# Tuning an antibody Fv against a cyanobacterial REase AHJR-like domain

The surface this antibody covers runs from the end of a helix, through a short turn, and across neighbouring strands to an acidic loop. It belongs to a REase AHJR-like domain-containing protein from Cyanobacteriota, and it mixes charged side chains with glycines that leave the backbone accessible.

Target sequence: MSYHKHQSLLEHRRVLTLAREYRSEGYDVTVYPDAKELPEPLSKCPVDLVARGEDSVIAVEVRTRESLTLKGLEDLRRIAETVKHIPGWVFELVVTNPRKPRNVGSTDV

Starting Fv: VH: QVQLQQPGAELVRPGASVKLSCKASGYTFTSHRINWFKQRPDQGLEWIGRIFVIDGWAHYNQKFKDKAILTVDRSSSTAYMQLSSLTSEDSAVYYCTRTSRVGTGAYALGYWGQGTSVTVSS VL: DVVMTQTPLSLPVSLGDQASISCRSSQTLLDDDGASFFHWYLQKPGQSPKLLIYKISNRASGVPDRFSGSGSGTDFTLKISRVEAEDLGVYFCSQAYENQITFGGGTKLEIK

A model of the two together, with the target as the first chain:
């Protein structure tokens, strides 16, 4: 069994859309990373995708309102606390919402 | 001033390994990716892979996944590429490059090292 | 994988001529944001490549206005209105639309 949590079709579609959006902004995206594709602290806290940018790595979880139960919120707090202690990593929760704001930078050439 | 310093030449024997260095200066090393390229004489450029200096994770061209290992040493601001099991096909100039942002979601290779000429001979 | 095909492979010119170099990609690079991943590089003799034109048509810092880039979809063109001696070298097109970077095979601009 995958250690990926149960996922609705709506959540899955949003993960794929986010991946395309991050890639168009210059990120390298891994969707549904295996434990070996994650830092050891996250090996038991799977995330929906990882977007690697120039100066940060974004761990993303996608939820619907149905998946935001009390247990679901406890799981998210655990993931967020774990990511908080990994240098250069940040955690983002997406709740069937508009896409994450794009990384906007200046031209340096 | 952004600089990527590479040694000029390496002479190695077939079957050996070589570790090529790319010392970065003039910018915050952890803020940009490093890409590596191979150029054989009178040929184009082949992308070997990139390393995300922030976490040390590397993304490889499938062609090179069993040939190259990319690493970084943050304390010395140096990126490395190790090439293994060298053959004459590995004789080339190898470049490291740093990305430059050229717009929203867009990057180009704005800074290049001078290249290391690797010669594999008996 | 995206294949970048440049023509011609060699372009002999006289100083002061206009030069035109073509690059064709195996996939369209102009979806919503695709144009932002196409660039031109110049490698002068004995030097490393240097960024020349980014995002199809924008000149990099210090690049003279005799260089211009254009294109859309799969077809891209670099033009030099009046070739000067410092323009000699090998021109490469590139793309980074997918998680890979690919270059064209190069066009050598040389004096007749």
């Amino acid at each position: 069994m995958s250690y990926h949590k149960h996922q609705s079709l709506l959540e899955h579609r949003r993960v794929l859309t986010l991946a395309r959006e991050y890639r168009s902004e210059g990120y390298d995206v891994t969707v549904y990373p295996d434990a070996k594709e994650l830092p050891e602290p996250l090996s038991k806290c799977p995330v929906d995708l990882v977007a690697r940018g120039e100066d940060s790595v974004i761990a993303v979880e996608v939820r619907t309102r149905e998946s935001l139960t009390l247990k679901g919120l406890e799981d998210l707090r655990r993931i967020a606390e774990t990511v908080k202690h990994i240098p250069g990593w940040v955690f983002e929760l997406v709740v069937t919402n508009p896409r994450k704001p794009r990384n906007v930078g200046s031209t340096d050439v | 001033q952004v600089q990527l310093q590479q040694p000029g030449a390496e002479l190695v024997r077939p079957g050996a390994s070589v570790k090529l260095s790319c010392k970065a200066s003039g910018y915050t090393f952890t803020s940009h990716r490093i890409n590596w390229f191979k150029q054989r004489p009178d040929q184009g450029l082949e992308w070997i892979g990139r390393i995300f200096v922030i976490d040390g994770w590397a993304h490889y061209n499938q062609k090179f996944k069993d040939k190259a290992i990319l690493t970084v040493d943050r304390s010395s601001s140096t990126a490395y590429m190790q090439l293994s099991s060298l053959t004459s096909e590995d004789s080339a100039v190898y470049y490291c490059t740093r990305t430059s942002r050229v717009g929203t979601g867009a990057y180009a290779l704005g800074y290049w090292g001078q290249g290391t000429s690797v010669t594999v001979s008996s | 994988d995206v294949v970048m095909t440049q023509t011609p492979l060699s372009l002999p010119v006289s100083l002061g001529d206009q030069a035109s170099i073509s690059c064709r990609s195996s996939q369209t690079l102009l979806d919503d944001d695709g144009a932002s991943f196409f660039h031109w590089y110049l490698q002068k003799p004995g030097q490393s490549p240097k960024l020349l034109i980014y995002k199809i048509s924008n000149r990099a810092s210090g690049v003279p206005d005799r260089f211009s880039g254009s294109g859309s979809g799969t077809d891209f063109t670099l033009k030099i209105s009046r070739v000067e001696a410092e323009d000699l070298g090998v021109y490469f097109c590139s793309q980074a639309y997918e998680n890979q970077i690919t270059f064209g095979g190069g066009t050598k601009l040389e004096i007749k």

Antibody residues carry a VH or VL label and are numbered sequentially along each chain. All structures and binding effects here are computed, and would need confirming by experiment.

At the outset, VH Arg33 and VH Thr99 hold the target's Glu54, VH Arg50 pairs with its Asp28, and VH Asp55 pairs with its Arg52. VL Phe37 rests on the helix at target Ser24. Each round is compared with the parent, the best design up to that point.

## Round 1: VH Ser31Asn

VH Ser31Asn scores level with the parent. This CDR-H1 serine only grazes the target's Glu54 and Asp55. The longer asparagine leans against Asp55 but adds no hydrogen bond, which may be why it makes so little difference. Serine stays.

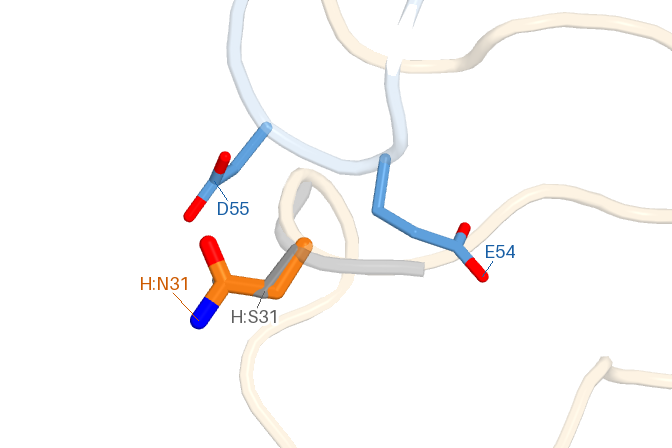
VH Ser31Asn beside target Glu54 and Asp55, with the old side chain gray, the new one orange and the target blue. Only one of the repeated predictions is pictured each time, with dashes for its possible hydrogen bonds; the text goes by what most predictions agree on, which may be fewer bonds.

## Round 2: VH Thr104Phe

With VH Thr104Phe, the Fv is less likely to bind, by the model. The CDR-H3 threonine has no lasting contact with the target, and the variant cannot be placed reliably. A bulky ring might disturb the loop, but the contacts offer no explanation. Threonine is kept.

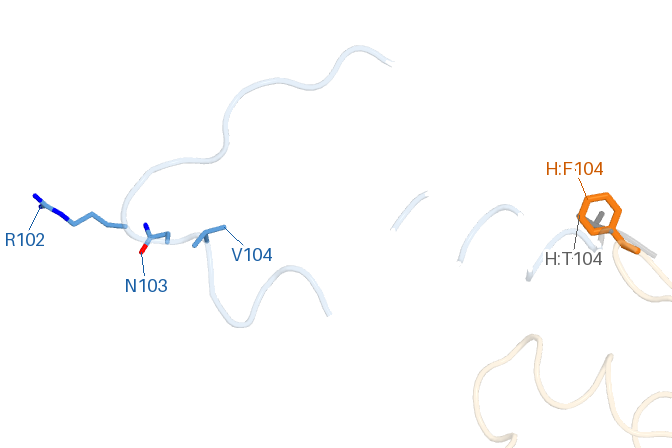
VH Thr104Phe with target Arg102, Asn103 and Val104.

## Round 3: VH Thr99Ile

VH Thr99Ile is expected to reduce affinity. In CDR-H3, the threonine hydrogen-bonds to target Glu54, while the isoleucine variant yields no dependable binding geometry. Isoleucine is similarly branched but has no hydroxyl, so it probably leaves the carboxylate short of a partner. The parent stands.

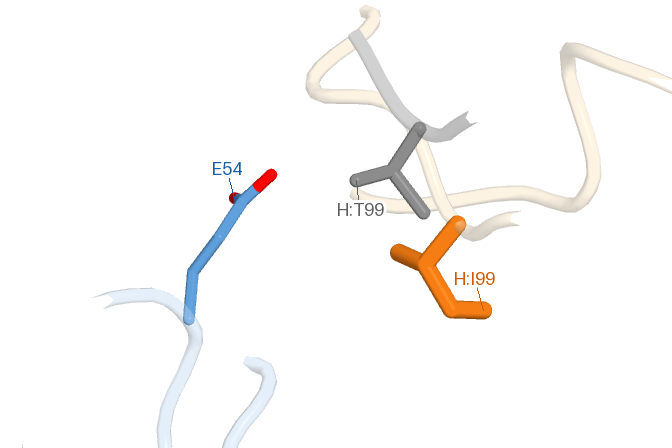
VH Thr99Ile next to target Glu54.

## Round 4: VH Ile54Arg and Asp55Asn

Together, VH Ile54Arg and Asp55Asn score below the parent. In the parent's CDR-H2, Ile54 lies against target Asp55 and Gly88, and the antibody's own Asp55 forms a salt bridge with target Arg52. The variant's position is uncertain. Removing a negative charge and adding a positive one near that arginine is plausibly unfavorable, although the two effects cannot be separated. Both substitutions are dropped.

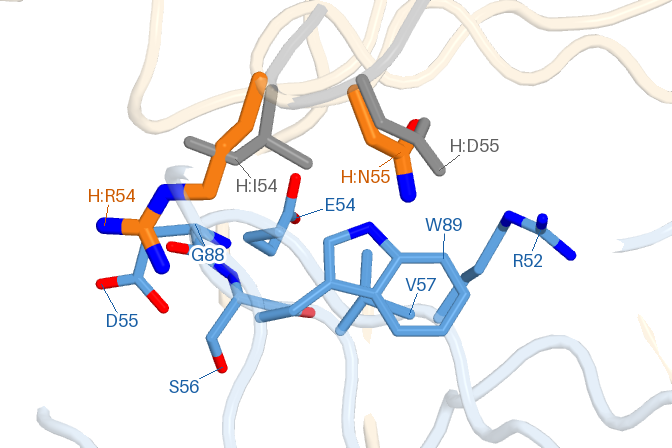
VH Ile54Arg and Asp55Asn overlaid on the parent's pose, near target Arg52, Glu54, Asp55 and Gly88.

## Round 5: VH Tyr107His

VH Tyr107His is expected to enhance affinity greatly. The CDR-H3 tyrosine rests against target Gly26 and Glu54. Histidine keeps the Gly26 contact and adds a hydrogen bond to its backbone, so a smaller ring with polar nitrogens seems to suit this turn.

The Fv also shifts. VH Arg33 gains a salt bridge to target Asp28 and VH Arg101 meets Glu54, while the hydrogen bond from VH His59 to Asp28 and the backbone bond from VH Arg33 to Glu54 disappear. The benefit may owe as much to this reseating as to the histidine's own bond. This variant becomes the parent.

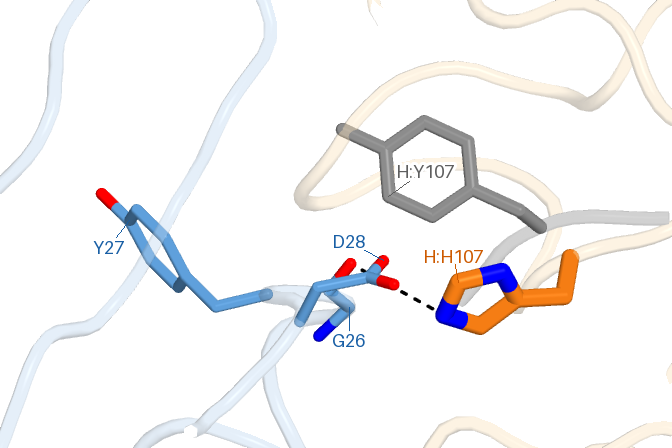
VH Tyr107His by target Gly26, Tyr27 and Asp28, with the previous binder overlaid on the new pose.

## Round 6: VH Trp57Phe and Val102Thr

The model rates the Fv with VH Trp57Phe and Val102Thr as less likely to bind. In CDR-H2, phenylalanine preserves the tryptophan's contact with target Arg52 and also reaches Glu37. In CDR-H3, valine touches target Tyr27 and makes a backbone hydrogen bond to Glu54, but threonine holds neither. The backbone bond from VH Gly103 to target Glu25 goes too. A loosened CDR-H3 could explain the decline, though neither substitution is tested alone. The pair is set aside.

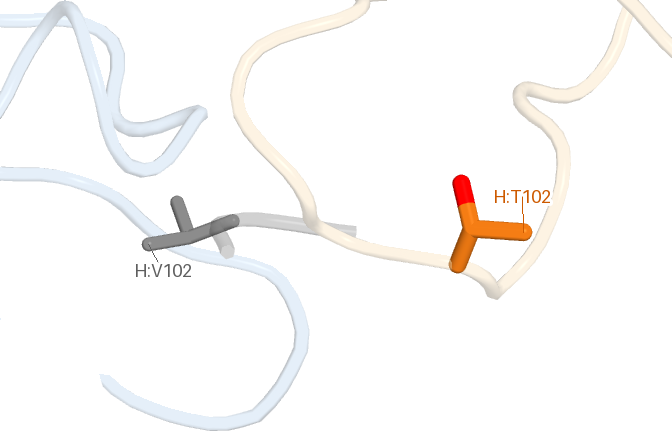
VH Val102Thr, with the parent overlaid on the new pose and no target residue near enough to show.

## Round 7: VH Phe52Gln and Trp57Phe

The combination of VH Phe52Gln and Trp57Phe scores above the parent. Phe52, in CDR-H2, lies across target Asp28, Arg52 and Gly53. Glutamine stays against Arg52 and hydrogen-bonds to the backbone of Gly53, something phenylalanine's ring cannot do. VH Phe57 again adds Glu37 to its Arg52 contact.

As the pose adjusts, VH Arg33 bonds to the backbone of target Arg52 and recovers its backbone bond to Glu54, while VH Arg101 lets go of the acidic loop. Better-satisfied polar groups are a likely reason for the gain, but the credit belongs to the pair. Both are carried forward.

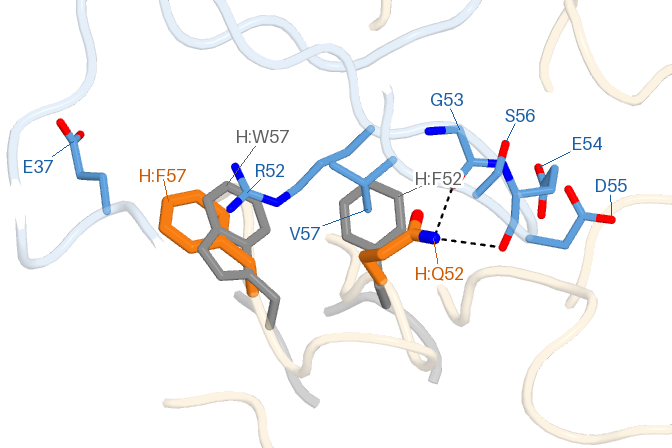
VH Phe52Gln and Trp57Phe with target Glu37 and the stretch from Arg52 to Val57.

## Round 8: VH Arg33Lys

VH Arg33Lys scores below the new parent. This CDR-H1 arginine forms salt bridges with target Asp28 and Glu54 and bonds to the backbones of Gly26 and Arg52. Lysine keeps the Asp28 bridge and the Arg52 bond, but loses the Glu54 bridge and the Gly26 bond. Charge alone appears insufficient, since a single amino group cannot span these partners as arginine's broad guanidinium does. Arginine stays.

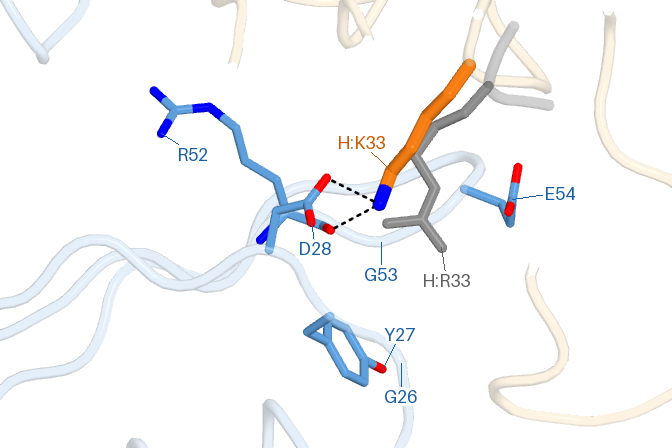
VH Arg33Lys among target Gly26, Asp28, Arg52 and Glu54.

## Round 9: VH Asp55Leu

A large drop in affinity is predicted for VH Asp55Leu. Leucine cannot replace the aspartate's salt bridge to target Arg52, and no trustworthy complex emerges. This time the substitution comes alone, strengthening round 4's suggestion that the negative charge matters. Aspartate is retained.

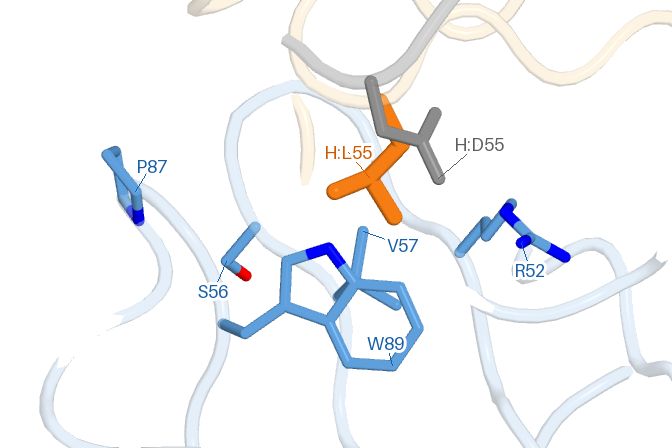
VH Asp55Leu overlaid on the parent's pose, near target Arg52, Val57 and Trp89.

## Round 10: VH His32Lys

VH His32Lys makes binding less likely, by the model. The CDR-H1 histidine only brushes target Glu54, whereas lysine forms a salt bridge with it. Next door, however, VH Arg33 loses both its salt bridge and its backbone bond to that glutamate. The lysine seems to take Glu54 from a better-connected partner, and the parent is unchanged.

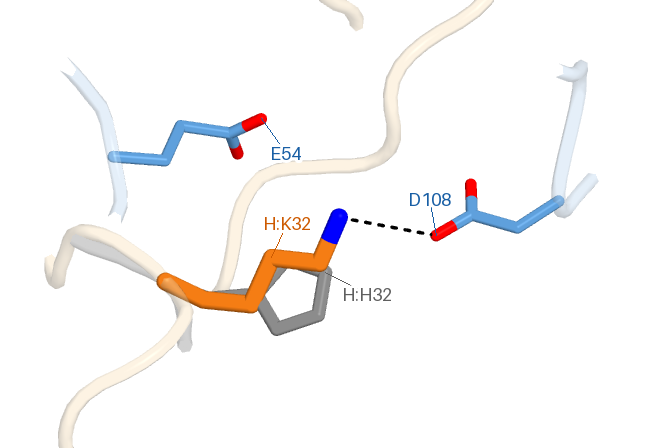
VH His32Lys with target Glu54 and Asp108, the parent overlaid on the new pose.

## Round 11: VL Phe37Val

VL Phe37Val is expected to lower affinity. The CDR-L1 ring sits against target Ser24, and valine makes no consistent contact, presumably because it is too short to reach the helix. Phenylalanine remains.

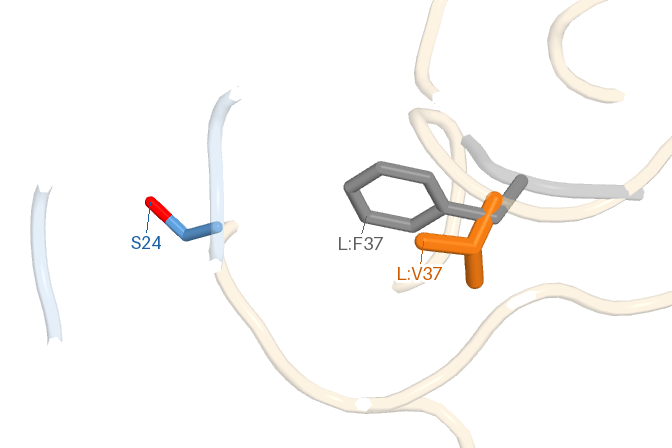
VL Phe37Val opposite target Ser24.

## Round 12: VH Gln52Leu and Thr99Arg

Paired, VH Gln52Leu and Thr99Arg score far below the parent. Leucine touches target Arg52 and Glu54 but gives up glutamine's bond to the Gly53 backbone. Arginine replaces threonine's hydrogen bond to Glu54 with a salt bridge and also bonds to the target's Glu25 backbone. Elsewhere, VH Phe57 loses target Glu37, and VL Asn99 loses Arg23 and Gly26. The new salt bridge apparently cannot offset these losses, though either substitution could be responsible. Neither is kept.

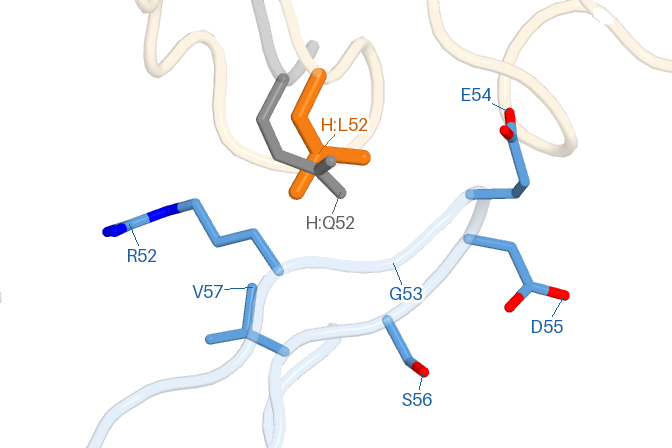
VH Gln52Leu alongside the target stretch from Arg52 to Val57.

## Round 13: VH Phe57Ile

With VH Phe57Ile, the model finds binding much less likely. Phenylalanine lies against target Glu37 and Arg52, while the isoleucine variant has no convincing placement. Tryptophan also contacts Arg52 from here, which suggests that a flat aromatic face suits the arginine better than a branched aliphatic group. The ring stays.

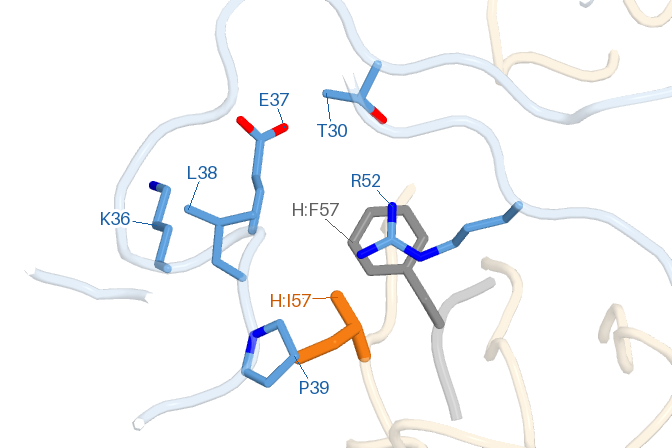
VH Phe57Ile near target Thr30, Glu37 and Arg52.

## Round 14: VH His32Arg

VH His32Arg is expected to enhance affinity. Arginine turns the histidine's glancing contact with target Glu54 into a firm one, without a salt bridge. Unlike lysine in round 10, it leaves VH Arg33's bonds intact, so it may support the network instead of competing with it. In CDR-H2, VH Gln52 gains contact with target Val57, and VH Ile54 with Asp55 and Ser56. The substitution is kept.

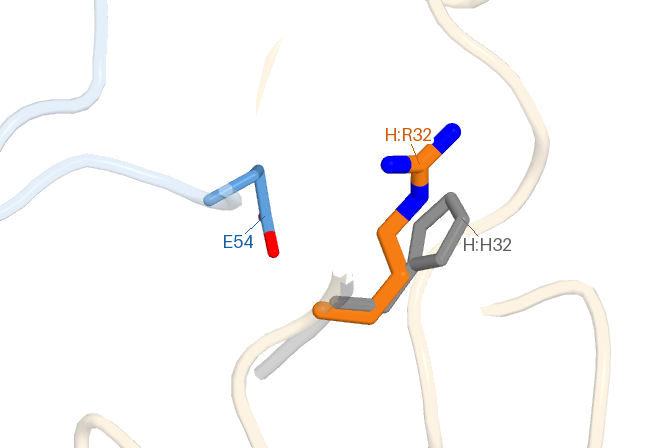
VH His32Arg beside target Glu54.

## The resulting Fv

The best design carries VH His32Arg, Phe52Gln, Trp57Phe and Tyr107His. It scores far above the starting Fv, and its interface is predicted with confidence.

Final Fv: VH: QVQLQQPGAELVRPGASVKLSCKASGYTFTSRRINWFKQRPDQGLEWIGRIQVIDGFAHYNQKFKDKAILTVDRSSSTAYMQLSSLTSEDSAVYYCTRTSRVGTGAHALGYWGQGTSVTVSS VL: DVVMTQTPLSLPVSLGDQASISCRSSQTLLDDDGASFFHWYLQKPGQSPKLLIYKISNRASGVPDRFSGSGSGTDFTLKISRVEAEDLGVYFCSQAYENQITFGGGTKLEIK

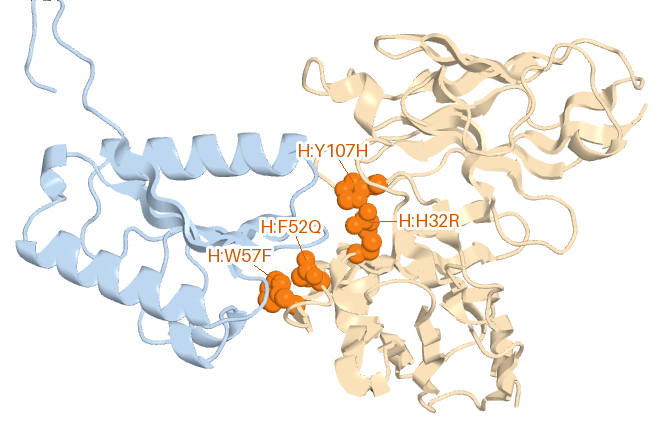
The whole complex, with the target pale blue, the Fv pale orange and the substituted side chains as orange spheres.

## What this target wants

The predictions favor a polar network around the target's Asp28 and Glu54. At its centre, VH Arg33 bridges both acids and bonds to nearby backbone. VH Arg50 adds to the hold on Asp28, while the hydroxyl of VH Thr99 and the side chain of VH Arg32 meet Glu54. Target Arg52 is best served by an acid at VH 55 and an aromatic ring at VH 57.

Near the target's glycines, the model prefers hydrogen-bonding side chains: glutamine at VH 52, selected together with VH Phe57, and histidine at VH 107, although its Gly26 bond is not a steady feature of the final complex. On the helix side, VL Phe37 reaches Ser24 and VL Asn99 bonds to the Arg23 backbone.

The predictions argue against aliphatic replacements at VH 55, 57 and 99, a shorter side chain at VL 37, a bulky ring at VH 104, and lysine at VH 32 or 33. Above all, a new salt bridge to Glu54 is not expected to help if it costs contacts already in place.